Scientist: The target is an SDR family oxidoreductase from an unclassified member of the Euryarchaeota.
Target sequence: MASEDRTTFLRSDVCIGAEAEPVNIVVFGATGGTGRFLVERATQAGHEVTPFARESSRMASVPGRLRVVRGDVLDAVSVNAAIRGQDAVLSALGSTARNPAPVLSVGVRHILDAMERHGVRRIVALSVAGALRESAGFLFGNLSLRIARMWLPGVYREHRAMLEEFQRRDVDWIAVRAVLLTNGPPKGEYRVAVEGIPRWGLRISRADVADFMVRQLTSDAFVQKMPAVAY
Starting binder: QEEESDKQFRKLIELLVRLNELEKKLPKEKAAEVFRRVVKILRKKPRGRKPEEVLKEIDEVLDEFEKEVKEEKQ

Co-folded model of the target and the binder:
Amino acid sequence: MASEDRTTFLRSDVCIGAEAEPVNIVVFGATGGTGRFLVERATQAGHEVTPFARESSRMASVPGRLRVVRGDVLDAVSVNAAIRGQDAVLSALGSTARNPAPVLSVGVRHILDAMERHGVRRIVALSVAGALRESAGFLFGNLSLRIARMWLPGVYREHRAMLEEFQRRDVDWIAVRAVLLTNGPPKGEYRVAVEGIPRWGLRISRADVADFMVRQLTSDAFVQKMPAVAY
Amino acid sequence: QEEESDKQFRKLIELLVRLNELEKKLPKEKAAEVFRRVVKILRKKPRGRKPEEVLKEIDEVLDEFEKEVKEEKQ
């Protein structure tokens, strides 16, 4: 039993095998910090991208040629309309201490219900490490997750609800766990761990997380798993 | 109030970065000591303790060991 090798290195410039086929995707949380990188990266990968955004969202980060669907993820009718005809879902939805709306507990349930109704099987969603109290796999990783849960209880409660809901559904969900997201330039390589988090993996840029998430649209490697990504 | 929340959040981020860097720089015995001291702080349950107070106690532990790392490098 080889328990010490729990990370996989991924390089964004490696292309192995057949190229992924373009798909129609809807992006929830599209105007947020990570969402704007998802829209950009998915478009660069050749996918047909439909950003989903609230009426109140500023659109400066969304290319003008893309058709934006306006709605509220807490409104099941809006979500159902946005998912009809799509092949997959990308989600960068999240709660903050400032905006505690139940986008992950209620909003993701609406997304999953609409996916089942319309036969959409793939969802790749951004989450956080430690939401299910899973071990980081090393001393200060566990300590860091414990401190973060204490400081951001509402954020962690919402992510826990989303992950528990995923585990109850028969869809091809992939939950990408991050610790600290930065706005630095993409490094083009990062580590991936299905169990724990990469050792001393505190940070990753939103651009590199978006790269990993877009790659999961057409890969079965992490279906119904919660890979953590970090440098 | 929002001002204080933003300040506290930035402090959390700084603390997590400091923890990560300390684990890289400390010998295993010192890292275990930091772990034990921080866990002891986290396990204290006086009613009414705010996260900021817990964070400040942790901050002081990290200050101590960061100073130790600097002194070993001269």
């Amino acid at each position: 039993m080889a328990s010490e090798d729990r990370t996989t290195f991924l390089r964004s410039d490696v292309c192995i095998g057949a190229e992924a086929e373009p798909v129609n995707i809807v992006v929830f949380g599209a105007t947020g910090g990570t969402g704007r990188f998802l829209v950009e990266r998915a478009t660069q990968a050749g996918h047909e991208v439909t950003p989903f955004a609230r009426e109140s969202s500023r659109m400066a980060s969304v290319p003008g040629r893309l058709r934006v669907v306006r709605g509220d993820v807490l409104d099941a009718v809006s979500v159902n309309a946005a998912i009809r005809g799509q092949d997959a879902v990308l989600s960068a939805l999240g709660s903050t201490a400032r905006n505690p709306a139940p986008v992950l507990s209620v909003g993701v349930r609406h997304i999953l219900d609409a996916m089942e109704r319309h036969g959409v099987r793939r969802i790749v969603a951004l989450s956080v490490a430690g939401a299910l109290r899973e071990s980081a796999g090393f001393l200060f990783g566990n300590l860091s997750l414990r401190i973060a849960r204490m400081w951001l209880p509402g954020v962690y409660r919402e992510h826990r609800a989303m992950l528990e809901e995923f585990q109850r559904r028969d869809v091809d969900w992939i939950a990408v766990r991050a610790v600290l997201l930065t706005n630095g330039p993409p490094k083009g390589e990062y580590r991936v761990a299905v169990e724990g988090i990469p050792r001393w993996g505190l940070r990753i840029s939103r651009a590199d997380v978006a790269d990993f998430m877009v790659r999961q649209l057409t890969s079965d490697a992490f279906v119904q798993k919660m890979p953590a990504v970090a440098y | 109030q929002e001002e204080e929340s933003d300040k506290q959040f930035r402090k959390l981020i700084e603390l997590l970065v400091r923890l990560n860097e300390l684990e890289k720089k400390l010998p295993k015995e010192k890292a275990a000591e930091v772990f034990r001291r921080v866990v002891k702080i986290l396990r204290k349950k006086p009613r009414g303790r705010k996260p900021e107070e817990v964070l400040k106690e942790i901050d002081e532990v990290l200050d101590e060991f960061e100073k130790e790392v600097k002194e070993e490098k001269q």
Every structure and every binding effect discussed here is a computer prediction, with no laboratory measurement behind it. The first step pairs E23M with K24V on the binder's helix 1. What do the old residues touch, and what happens?

Colleague: The side chain of binder E23 hydrogen-bonds to the target's W200 and to the backbone of F140, and rests against both residues. K24 lies along W200. With the pair in place, predicted affinity decreases, and the model finds no binding pose it trusts. M23 can't replace those hydrogen bonds, which may be part of the cost, but the two mutations share the blame. The starting design stays the running best.

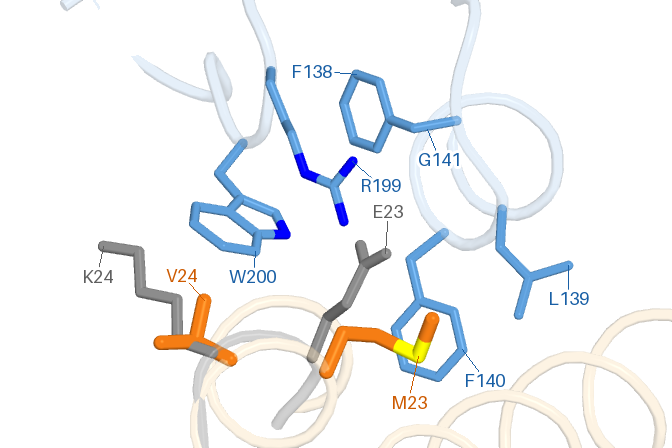
E23M and K24V laid onto the earlier design's pose, near target residues F140 and W200, with the old side chains in gray, the new ones in orange and the target in blue. Throughout, dashed lines are the polar contacts of just the one model drawn; the text follows the consensus of the predictions, so the two can differ.

Scientist: Next, E23R comes with E52D, from helix 3. What does E52 do?

Colleague: Very little: it only grazes the target's W151, while E23 has the contacts just described. Predicted affinity decreases sharply, again without a dependable pose. R23 puts a positive charge where a negative one was making hydrogen bonds, a plausible source of trouble, though E52D is not cleared. The running best is unchanged.

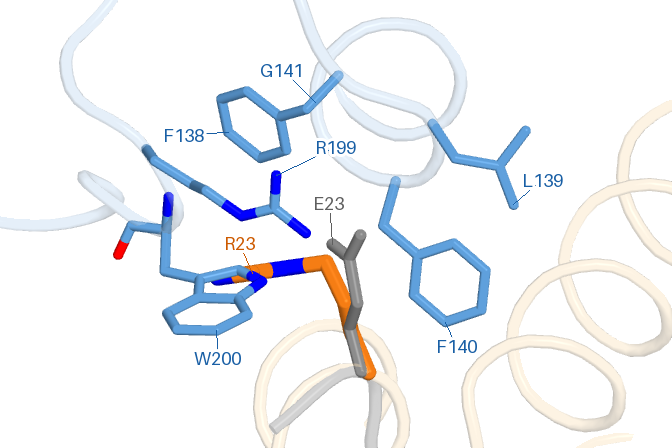
E23R laid onto the earlier design's pose, near target residues F140 and W200.

Scientist: Then a single mutation in helix 2, V38P. What is V38's role?

Colleague: It sits against the target's L143, one greasy side chain on another. The proline version sees its predicted affinity decrease sharply, and no reliable pose survives. Proline tends to disrupt a helix, so the damage probably reaches well beyond this one contact. The starting design is still the running best.

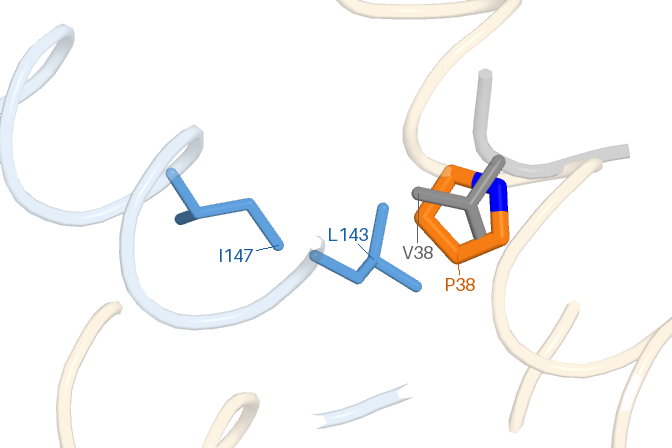
V38P laid onto the earlier design's pose, near target residues L143 and I147.

Scientist: Back on helix 1, L12E is tried alone. What does L12 meet?

Colleague: The target's W151 and L152, both largely nonpolar. There is a large decrease in predicted affinity, and the predicted interface is lost. Glutamate brings a charge into a greasy spot, which is the likely problem. The running best doesn't move.

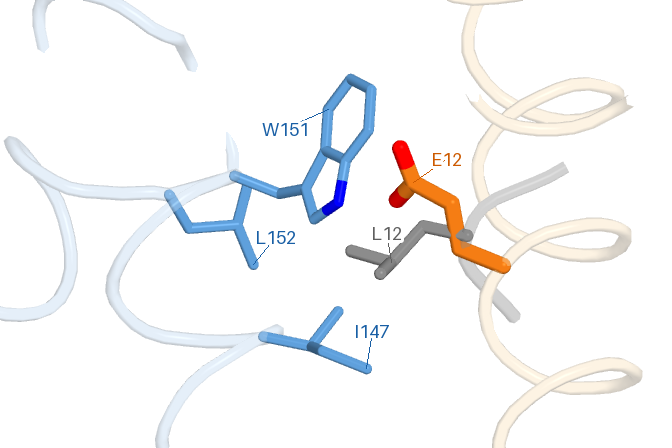
L12E beside target residues I147, W151 and L152.

Scientist: Now E23V together with P51W, the latter in helix 3?

Colleague: E23 still has its hydrogen bonds to W200 and the F140 backbone, and P51 rests on W151. Predicted affinity decreases sharply for the pair, with no trustworthy pose. V23 can't hydrogen-bond through its side chain, and W51 is far bulkier than proline; either could be responsible. The running best stands.

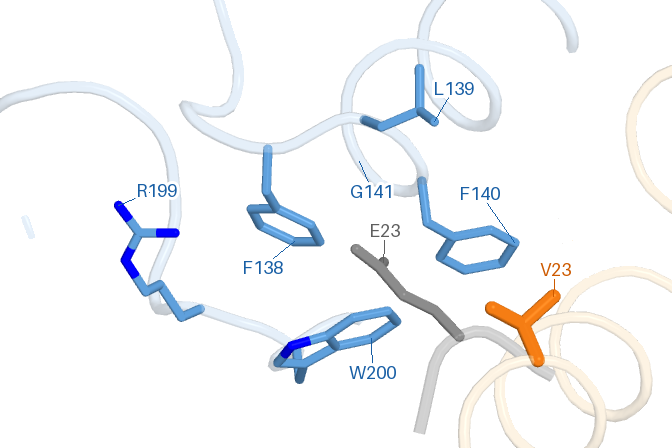
E23V near target residues F140 and W200.

Scientist: Q8R is next, by itself near the start of helix 1. What does Q8 touch?

Colleague: Only W151. Here predicted affinity increases, so the Q8R design becomes the running best. R8 still lies against W151, and the contacts alone don't explain the gain.

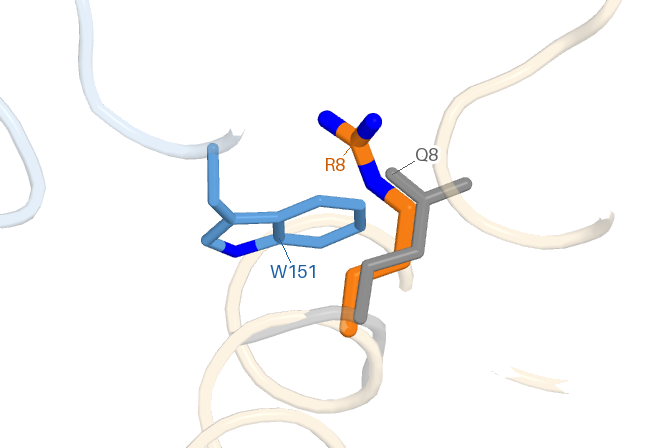
Q8R beside target residue W151.

Scientist: On that design, E23V returns, this time with V54A in helix 3. What is at stake?

Colleague: E23 touches F140 and keeps its hydrogen bonds to that residue's backbone and to W200; V54 sits against M150. The result is a steep decrease in predicted affinity and no credible pose. V23 gives up the hydrogen bonds and A54 is smaller than valine, so both may cost something, and this pair can't separate them. The Q8R design remains the running best.

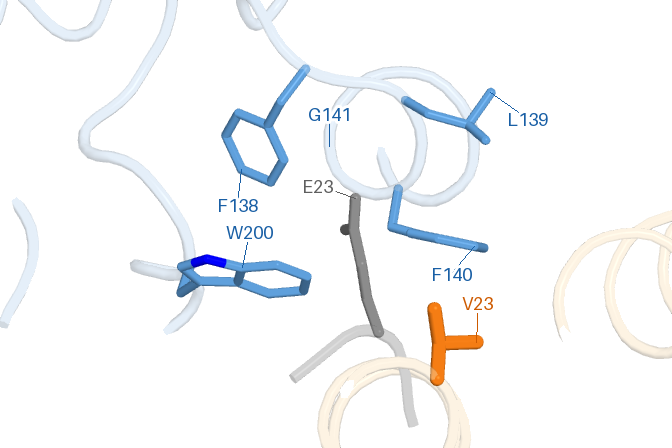
E23V near target residues F140 and W200.

Scientist: Three at once now: E23K, K24F and L42V. Where is L42?

Colleague: In helix 2, against the target's I147 and M150. E23 has the same contacts as in the previous step, and K24 lies on W200. Predicted affinity decreases sharply, and the pose is lost. K23 reverses the charge at a hydrogen-bonding position, a reasonable suspect among three. The running best is kept.

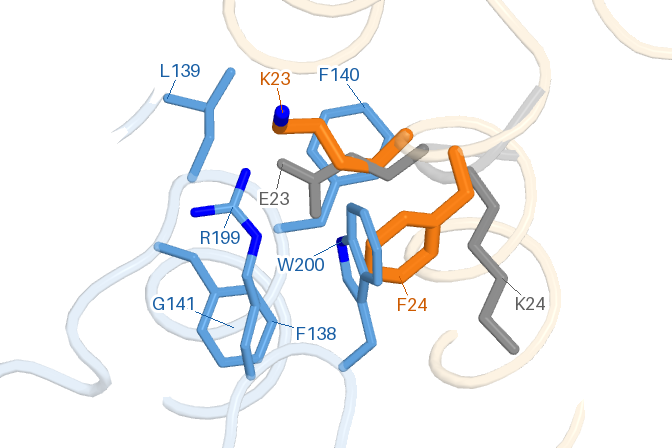
E23K and K24F laid onto the earlier design's pose, near target residues F140 and W200.

Scientist: Another triple: I13H in helix 1, with F35Y and V39D in helix 2?

Colleague: I13 touches L180, F35 touches L139 and L143, and V39 lies against R146. Predicted affinity increases by a large margin, giving a new running best. H13 reaches R203 as well as L180, Y35 adds F140, and D39 forms a salt bridge with R146. Nearby, S5 and F9 gain contact with T96, while E23 loses its hydrogen bond to the F140 backbone. Placing a negative charge beside R146 probably helps, but the three mutations share the credit.

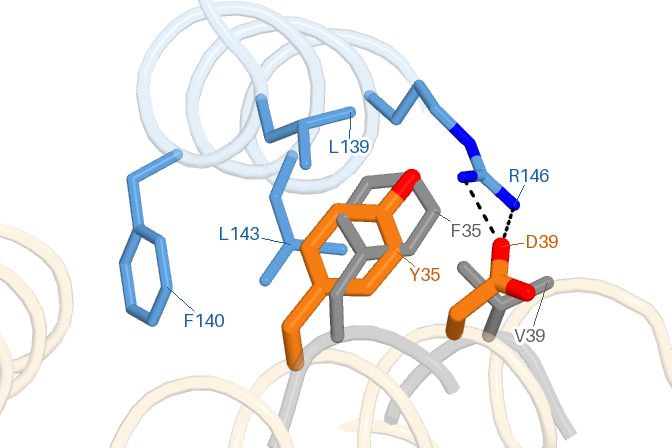
F35Y and V39D near target residues L139, F140, L143 and R146.

Scientist: From there, R8E is paired with L42R. What do R8 and L42 do now?

Colleague: R8 hydrogen-bonds with W151, through its own backbone and through its side chain to W151's backbone, but sits near the like-charged R98. L42 touches R146 and I147. Predicted affinity decreases sharply. E8 does form a salt bridge with R98, yet R42 brings a positive charge close to R146, and that repulsion may outweigh it. The pair doesn't settle the point, and the running best holds.

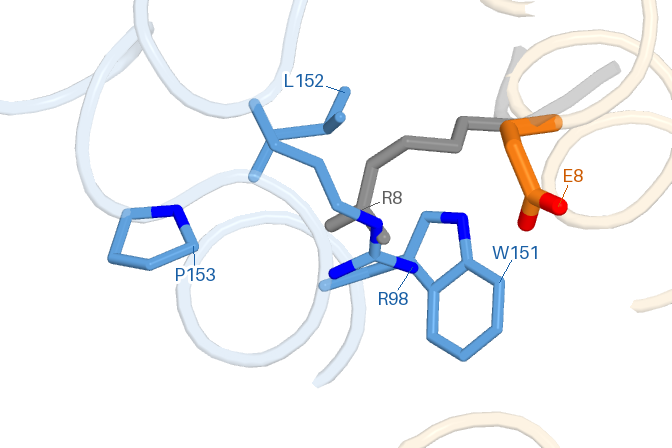
R8E near target residues R98, W151 and L152.

Scientist: E23V appears again, now with V38I. What does E23 still hold?

Colleague: It touches F140 and W200 and hydrogen-bonds to W200; V38 rests on L143. This time predicted affinity increases, and the pair joins the running best. V23 keeps both neighbors, I38 keeps L143, and N20 gains a hydrogen bond to S144, although V34 loses F140 and L42 loses I147. Since E23's bond to the F140 backbone was already gone, valine may have less to give up here than in the earlier steps. The two mutations can't be credited separately.

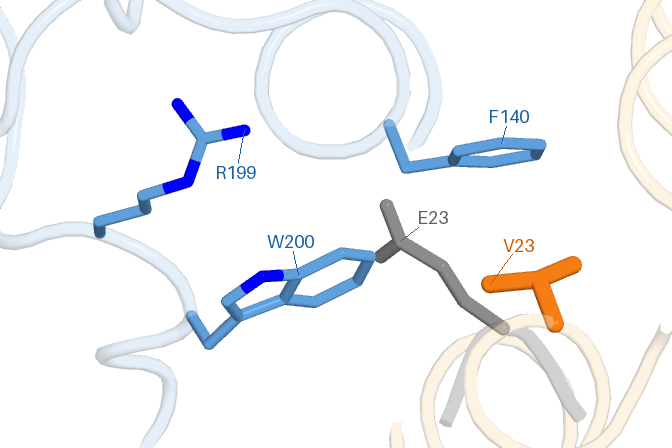
E23V near target residues F140 and W200.

Scientist: V17I, alone in helix 1?

Colleague: V17 has only light contact with L180, L202 and R203. Predicted affinity is essentially unchanged, so the running best stays. I17 touches L202 and R203 more firmly but no longer L180; one extra carbon seems to matter little at this edge.

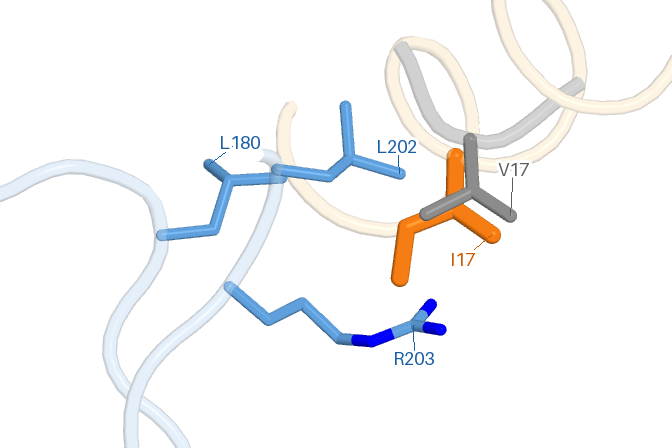
V17I near target residues L180, L202 and R203.

Scientist: Position 12 again, with L12W?

Colleague: L12 now nestles among I147, A148, W151 and L152. Predicted affinity decreases sharply, and no convincing pose remains. Tryptophan is nonpolar enough, so its size is the likelier fault. The running best is untouched.

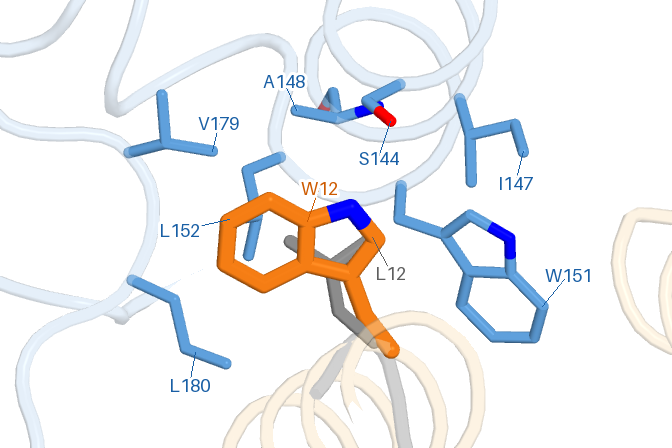
L12W near target residues I147, A148, W151 and L152.

Scientist: Then F9L, L16F and P51V together?

Colleague: F9 touches T96 and L180; L16 touches S144, I147 and L180; P51 touches W151. Predicted affinity decreases. F16 adds V179 and L202, and V51 adds M150, but L9 loses L180, N20 loses its bond to S144, and K24 leaves W200. The larger F16 may be disturbing its surroundings, though no single mutation can be blamed. The running best carries on.

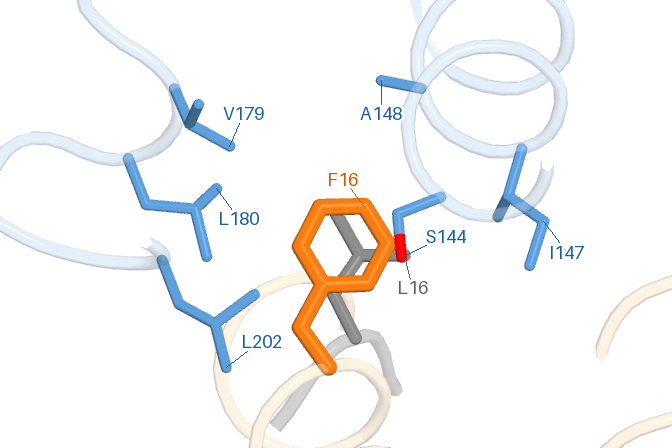
L16F near target residues S144, I147, V179, L180 and L202.

Scientist: F9H with D39N?

Colleague: F9 has the same two contacts, and D39 holds its salt bridge with R146. Predicted affinity barely shifts, so nothing is carried forward. H9 keeps T96 but not L180, and N39 replaces the salt bridge with a hydrogen bond to R146. That surviving polar link may be why the change costs so little.

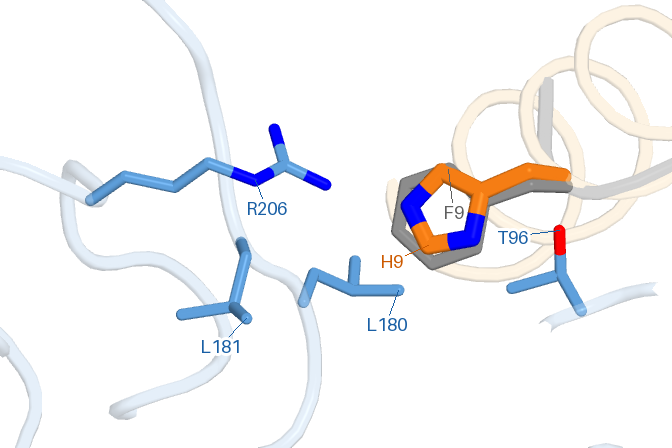
F9H near target residues T96 and L180.

Scientist: And Y35E with E52M?

Colleague: Y35 touches L139, F140 and L143; E52 now forms a salt bridge with R98 and rests on W151. Predicted affinity decreases, and the running best stays. E35 loses L143, while M52 keeps W151 but has no charge to offer R98. Both losses probably hurt, in unknown proportion.

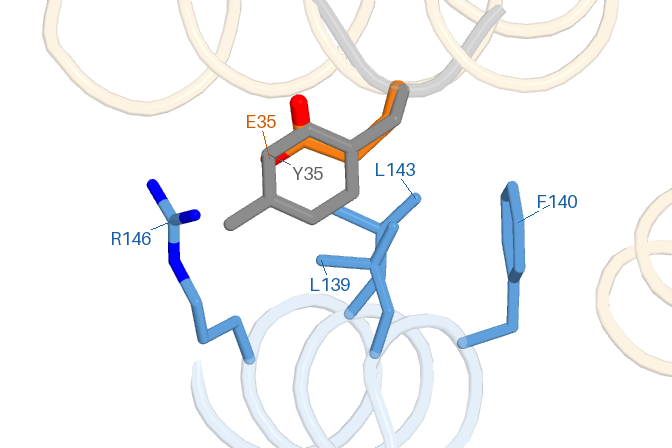
Y35E near target residues L139, F140, L143 and R146.

Scientist: Which design finishes on top?

Colleague: The one reached with E23V and V38I, which also carries Q8R, I13H, F35Y and V39D. Its predicted affinity is far higher than the starting design's.
Final binder: QEEESDKRFRKLHELLVRLNELVKKLPKEKAAEVYRRIDKILRKKPRGRKPEEVLKEIDEVLDEFEKEVKEEKQ

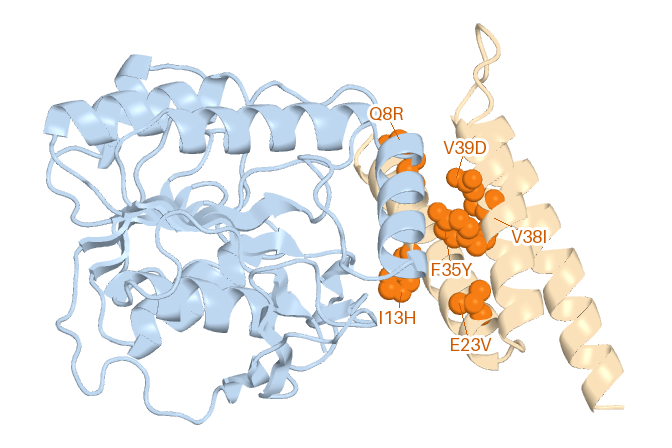
The whole final complex, with the target in pale blue, the binder in pale orange and the side chains that differ from the start as orange spheres.

Scientist: So what does this target want from a binder?

Colleague: The predictions favor a greasy core with well-placed charges around it. L12 is the clearest anchor: it meets I147, W151 and L152, and glutamate and tryptophan each fail there alone, so a mid-sized nonpolar side chain looks best. Position 38, facing L143, suits valine or isoleucine, and proline should be avoided there.

Around the core, the target's arginines appear to welcome partners. An acid at 39 pairs with R146, and asparagine may serve nearly as well. E52 pairs with R98, and Y35 covers L139, F140 and L143; replacing those two together is unfavorable. Arginine at 8 is favored on its own evidence, even though R98 is close. At 42, leucine is the safer choice, since valine and arginine appear only in failing combinations.

Position 23 depends on context. Valine fails in two early pairs, then belongs to a favorable one once the surrounding contacts have changed. A residue rejected early can deserve another look later.